The target is a PsbP C-terminal domain-containing protein from Myxococcota: MRWRLGTWLFLSLITMGCATTGTLQSGVYRGTQTSYQIGSLGPDWTPVTVNQQNDLAWHNETKDAVMHVDSDCDPGLDIPLTALRSHLMIGFTEREVIDEEVVPMDGREALRTHFTAKLDGVPRDILLQILKKDDCVYDFGLITPAGPSFDQALVDFEGMLAGFTTTVSPQ

The starting design is a 66-residue minibinder: DDRFERRRFIRKLILVAIAILGDGDGVDPDEVYEEFNEYFNNNDDDDYYRYYRYLLRLIRRLRRRR

Here is the predicted structure of the unmutated complex.
Amino acid sequence: MRWRLGTWLFLSLITMGCATTGTLQSGVYRGTQTSYQIGSLGPDWTPVTVNQQNDLAWHNETKDAVMHVDSDCDPGLDIPLTALRSHLMIGFTEREVIDEEVVPMDGREALRTHFTAKLDGVPRDILLQILKKDDCVYDFGLITPAGPSFDQALVDFEGMLAGFTTTVSPQ
Amino acid sequence: DDRFERRRFIRKLILVAIAILGDGDGVDPDEVYEEFNEYFNNNDDDDYYRYYRYLLRLIRRLRRRR
Repeated sequence: MRWRLGTWLFLSLITMGCATTGTLQSGVYRGTQTSYQIGSLGPDWTPVTVNQQNDLAWHNETKDAVMHVDSDCDPGLDIPLTALRSHLMIGFTEREVIDEEVVPMDGREALRTHFTAKLDGVPRDILLQILKKDDCVYDFGLITPAGPSFDQALVDFEGMLAGFTTTVSPQ
Repeated sequence: DDRFERRRFIRKLILVAIAILGDGDGVDPDEVYEEFNEYFNNNDDDDYYRYYRYLLRLIRRLRRRR
């Protein structure tokens, strides 16, 4: 035999990945750590997958906007919502917080932060909403060009948030 | 531990890159992530603006190759 069977068995034990892997069907995301429902998006939002690093992400070419949802159940993320928000501001320059408030979300309190900043020299409007629920952190984000695109994309973002609830996946 | 901050930073930074690239540049987001992740893992620097500048240079380089 030219090939060794023992080599194949040995390699199969090393390939466990750490990336988030899940699927969205009929508005329900089912991942390895979390499962949740989201509200409907408008027709111009195209799914984006980047090496399974985000639960869900979309791009809107007409509005030049990105929307995303992430979740993480690592116990090390049991820190204040303001600290979790600060993680997501890293990399933006000339930041100016427009509004920050605690809002009700899915039976808990979430931190909602709207700020402007520059990204590669281009002014952006950014809206973050961060929820801690049942030992998991949920990040919701919207990034648009500064100006009228924000108000237009916000309608779709609010629709997605309004349908958010955690679900229990049978199995 | 800064590991959680770094993980959340990577996730956000990749989506930011897609927002910059999303007008049809033809740059593969998976290629951007893999090259950036190699750089990020080989550096133990807490200056996240350095990583952001590296990402921008990487994107510009990949655009020129196209």

The site combines a strand surface (target V66, H68, D70 and D72) with a helix and loop (target L84 to F92). The binder lays its first helix across it, while its second reaches target N51 and Q53 and its third reaches target I90, G91 and D120. All structures and effects here come from a prediction model and may not reflect real binding.

The first design makes the substitution E5Q, where binder E5 rests against target H87 and I90. Predicted binding stays level, and the starting design remains the best so far. Glutamine keeps only the H87 contact, suggesting that the charge here matters little.

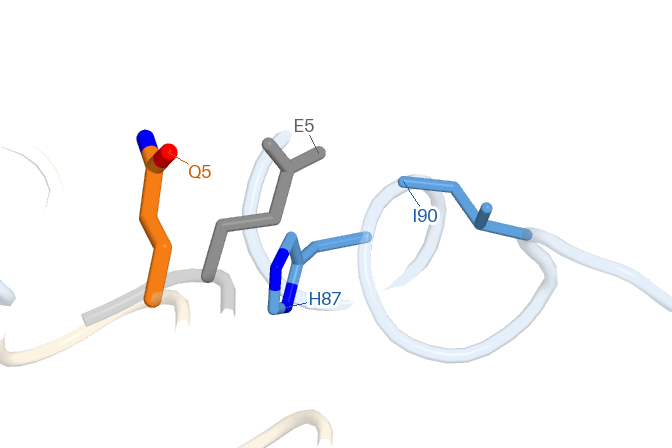
E5Q beside target H87 and I90, with the old side chain gray, the new one orange and target residues blue. Each close-up shows one of several predicted models, with close polar atoms joined by dashes; the discussion ignores those that don't recur across predictions.

Next come I18V, D23E and R60N together. Binder I18 touches target V48 and V66, D23 has no lasting partner, and R60 forms a salt bridge with target D120. Engagement likely remains steady, and the set is not kept. Valine retains both contacts and E23 finds none. N60 only grazes D120, but binder R63 takes over the salt bridge, which may mask the loss.

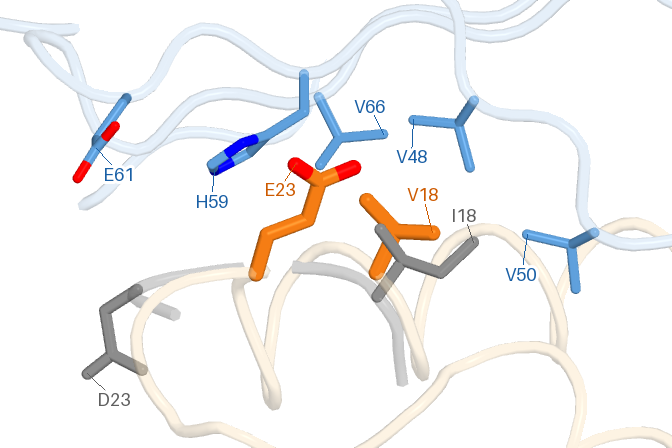
I18V and D23E with target V48, V50, H59, E61 and V66.

L56I changes a binder leucine that lies against target D120. The variant is predicted to bind as before and is set aside. Isoleucine makes the same contact.

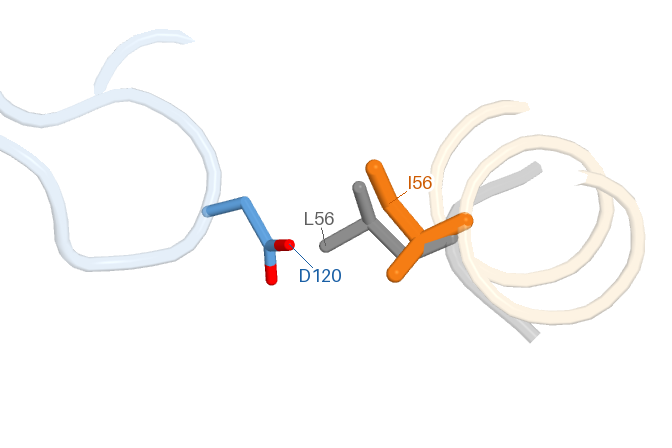
L56I with target D120.

L56M puts methionine in place of the same leucine. The modelled complex is about equally stable, so leucine stays. Methionine also reaches target D120, so this contact seems to accept several hydrophobic shapes.

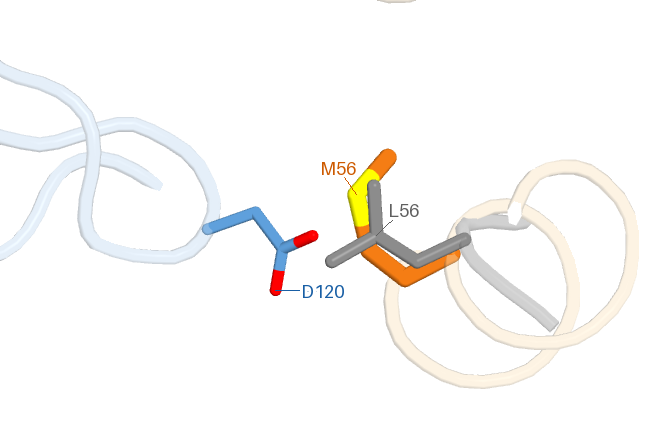
L56M with target D120.

Another design combines R7M, R11Q and Y49W. Binder R7 forms salt bridges with target D72 and D74, R11 pairs with D72 and hydrogen-bonds to the Q53 backbone, and Y49 touches target G91. The model indicates impaired binding, and the design is dropped. It cannot be placed reliably on the target. Removing positive charge opposite an acidic patch is a plausible cause, though the substitutions are not separated.

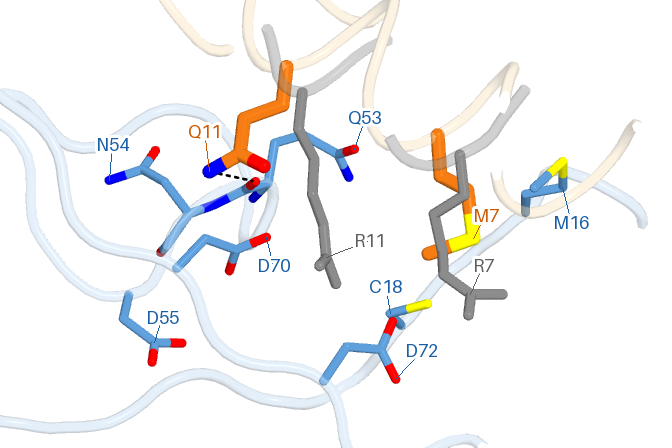
R7M and R11Q with target residues including Q53, N54, D70 and D72.

F9Q, I18Q and Y48F follow. Binder F9 and Y48 both lean on target I90, and I18 on target V48 and V66. Predicted binding drops, and none is kept. The binding geometry becomes uncertain. Polar glutamines may suit these hydrophobic partners poorly, but no single substitution can be blamed.

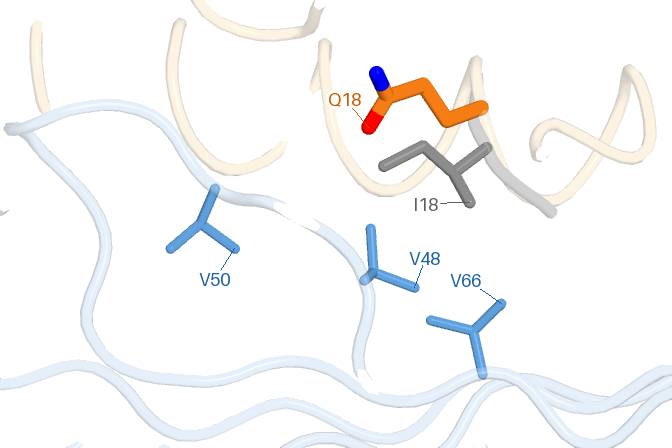
I18Q with target V48, V50 and V66.

R11N alone replaces the binder arginine linking target Q53 and D72. Engagement likely remains steady, and arginine stays. Asparagine sits against target N54 and D70, while binder F4 gains contacts with target D72, C73 and I79. The salt bridge from position 11 appears dispensable, perhaps because this repacking compensates.

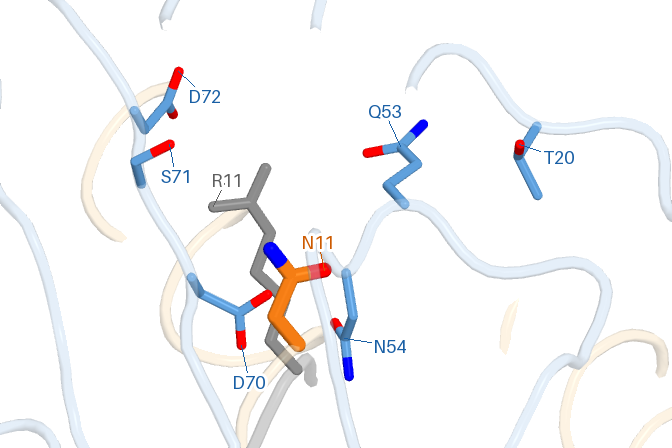
R11N with target residues including Q53, N54, D70 and D72.

R7L replaces the binder arginine paired with target D72 and D74. The variant is predicted to bind more loosely and is discarded. The model finds no dependable placement for it. Leucine cannot pair with a carboxylate, so the charge at position 7 seems harder to spare than that at 11.

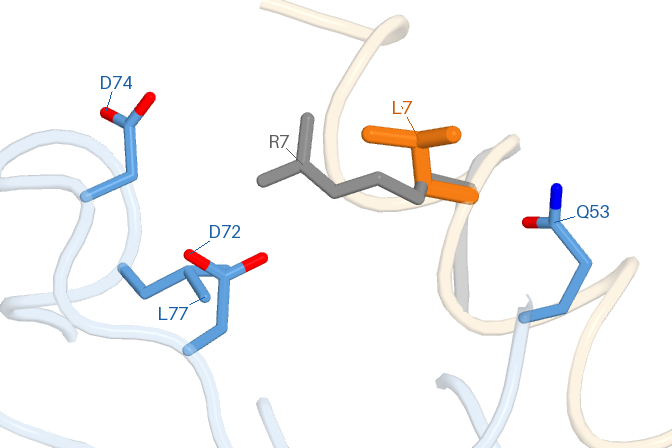
R7L with target Q53, D72, D74 and L77.

Y49E exchanges the binder tyrosine lying on target G91. The modelled complex is more stable, and this becomes the best design so far. Glutamate has no persistent target partner here, so the contacts do not explain the gain.

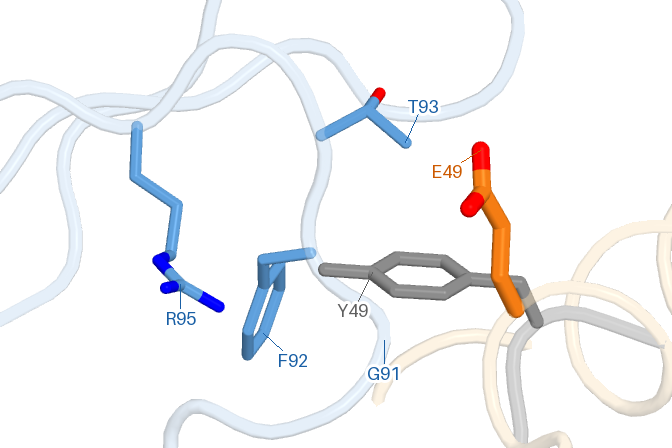
Y49E with target G91, F92, T93 and R95.

On that background comes L15I, where binder L15 touches target N54, V66 and H68. The model indicates improved binding, and the substitution is carried forward. Isoleucine keeps the same partners, while binder R11 and K12 gain hydrogen bonds to target N54 and the L88 backbone, respectively. Its branching close to the backbone may seat the helix more favorably.

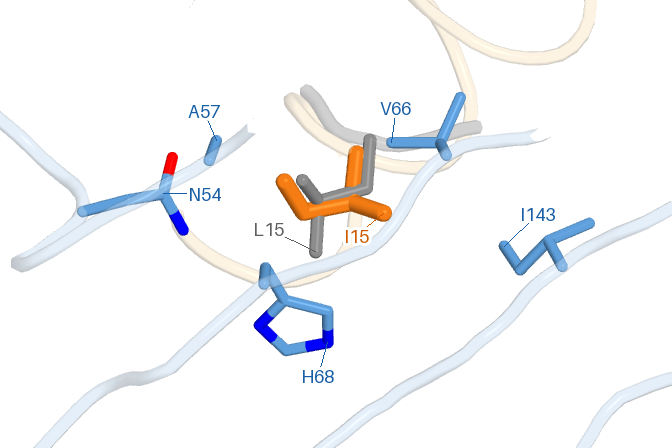
L15I with target N54, A57, V66, H68 and I143.

A19L, D23E and E49I are then combined. Binder A19 touches target I143 and hydrogen-bonds through its backbone to target R124, D23 lies against the like-charged target E61, and E49 brushes target I90. Predicted binding drops sharply, and the set is rejected. No reliable arrangement emerges. Leucine may crowd the space that alanine occupies, but the design also removes the favorable E49, so the cause is unresolved.

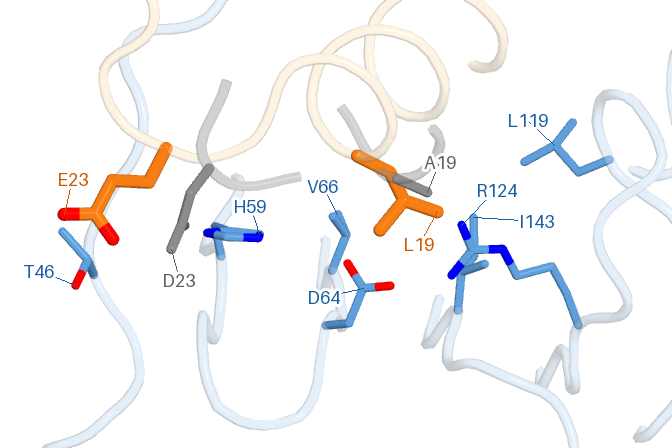
A19L and D23E with target residues including H59, V66, R124 and I143.

I20L alters the binder residue resting on target L119. Engagement likely remains steady, and isoleucine stays. Leucine preserves the contact, so either hydrophobic shape seems adequate.

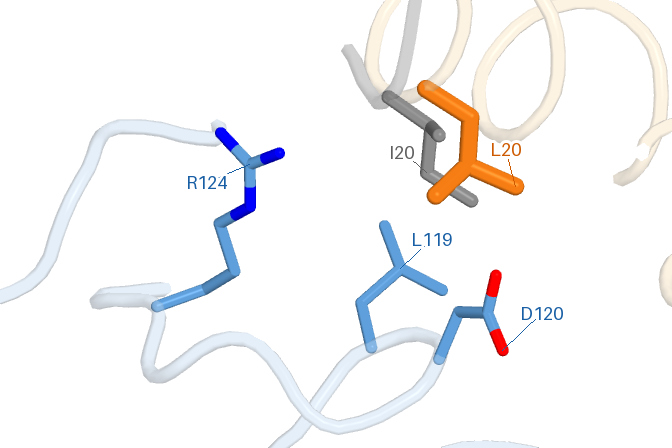
I20L with target L119, D120 and R124.

R7Q returns to the binder arginine bridging target D72 and D74. The variant is predicted to bind much more loosely and is not kept. Glutamine scarcely reaches D72, and binder R11 loses its contacts with target D70 and S71. Both hydrophobic and neutral polar replacements have now fared worse, which points to a need for positive charge.

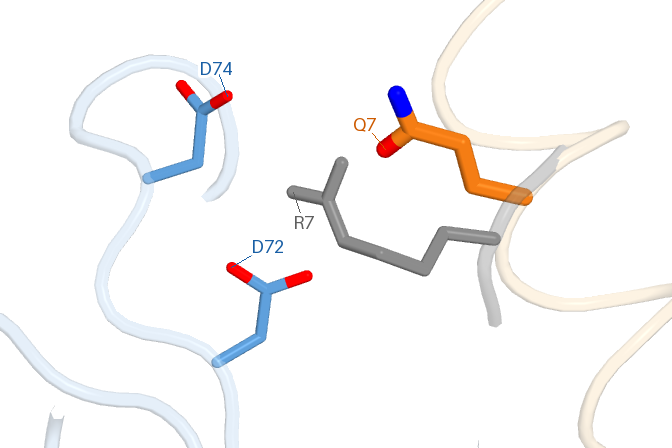
R7Q with target D72 and D74.

D1N, R11K and Y33F arrive together. Binder D1 has no regular partner, R11 engages target Q53, N54 and D70 to D72, and Y33 touches target V50 and hydrogen-bonds to N51 and Q53. The modelled complex is more stable, and all three substitutions join the best design so far.

Binder N1 skims target D74, K11 keeps the D72 salt bridge and the hydrogen bond to the S71 backbone, and F33 retains only V50. Binder F4 gains target D72, I79 and V137, while R7 gives up its bridge to D74. That repacking, or less negative charge near the acidic patch, may help, but the credit cannot be assigned to one substitution.

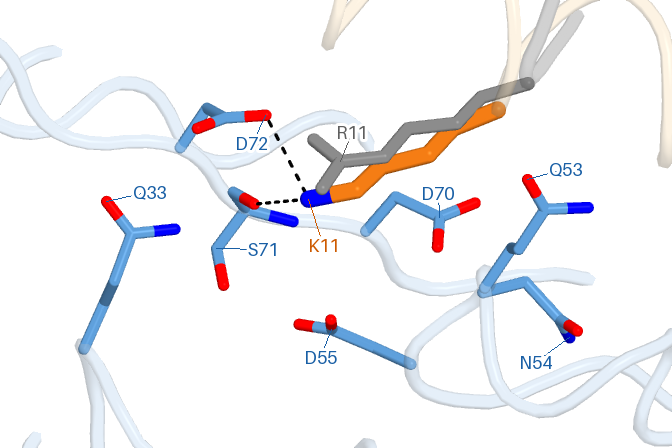
R11K with target residues including Q53, D70, S71 and D72.

D23K reverses the charge of a binder residue lying against target H59 and E61. The model indicates severely impaired binding, and aspartate stays. Lysine touches target D64 instead, and binder F4, at the far end of the first helix, loses its newly gained contacts. Relieving the apparent repulsion with E61 might have seemed helpful, but the substitution may shift the whole helix.

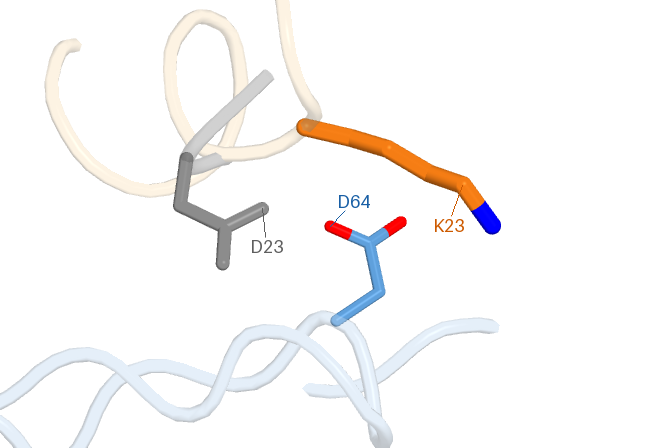
D23K with target D64, the old binder overlaid on the new pose.

R6K, D23K and Y52F are tried as a set. Binder R6 has no consistent partner, D23 sits by target H59 and E61, and Y52 touches target G91 and L119 while hydrogen-bonding to the G91 backbone. Predicted binding drops steeply, and the set is discarded. K6 makes no lasting contact, K23 forms a salt bridge with target D64, and F52 keeps its packing without the hydrogen bond. D23K was very costly alone, so this says little about the other substitutions.

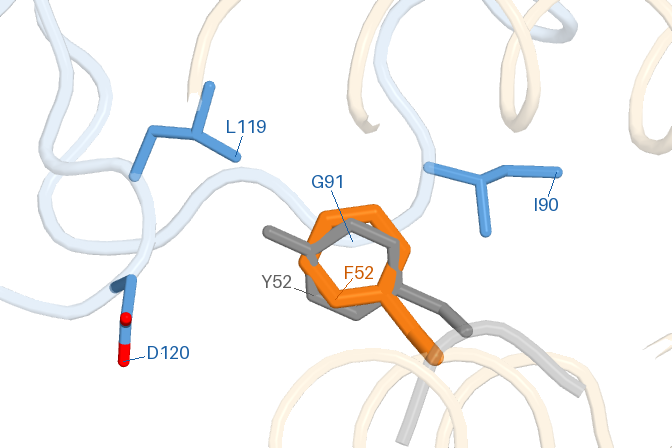
Y52F with target I90, G91, L119 and D120.

I14A shortens a binder side chain that touches target V50, Q53 and N54. Engagement likely fades, and isoleucine stays. Alanine reaches only V50, probably leaving this part of the interface underfilled.

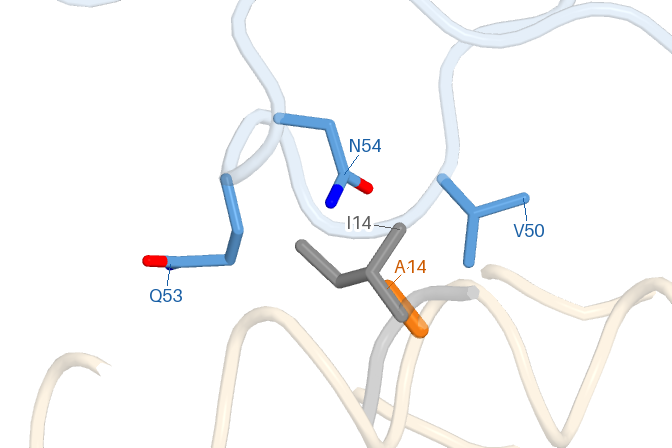
I14A with target V50, Q53 and N54.

The best design overall carries D1N, R11K, L15I, Y33F and Y49E. Its modelled interface is confident, and it is predicted to bind far better than the starting design: NDRFERRRFIKKLIIVAIAILGDGDGVDPDEVFEEFNEYFNNNDDDDYERYYRYLLRLIRRLRRRR

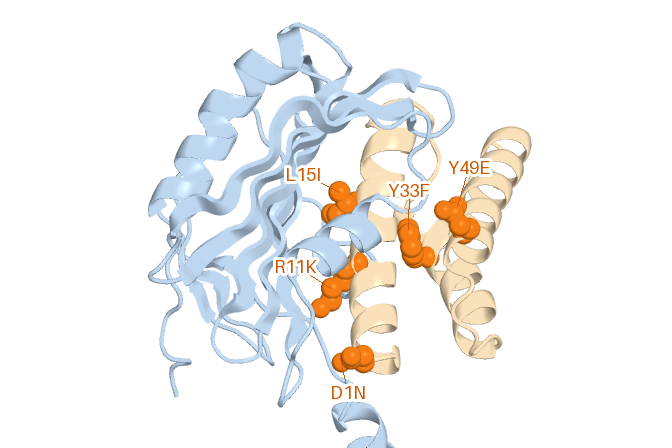
The final complex, with the target pale blue, the binder pale orange and the side chains that differ from the start as orange spheres.

The predictions favor a first helix that combines positive charge with hydrophobic packing. Arginine at binder position 7, facing target D72, is the best-supported requirement. Position 11 is more forgiving, with lysine in the best design. Binder R8, paired with target D139, and K12, bonded to the target L88 and I90 backbone, also anchor the model but were never varied.

For packing, the predictions favor isoleucine at binder 14 against target V50, Q53 and N54, and isoleucine over leucine at 15 near target H68. Hydrophobic side chains appear to suit binder 18 by target V48 and V66, and 20 by target L119, while F4 covers target L77, I79 and V137. Glutamate is preferred to tyrosine at binder 49, and positions 5 and 56 tolerate conservative changes.

The predictions argue against a neutral residue at binder 7, alanine at 14 and lysine at 23. Glutamine at 9 or 18 and leucine at 19 also warrant caution, though they were only tried alongside other substitutions.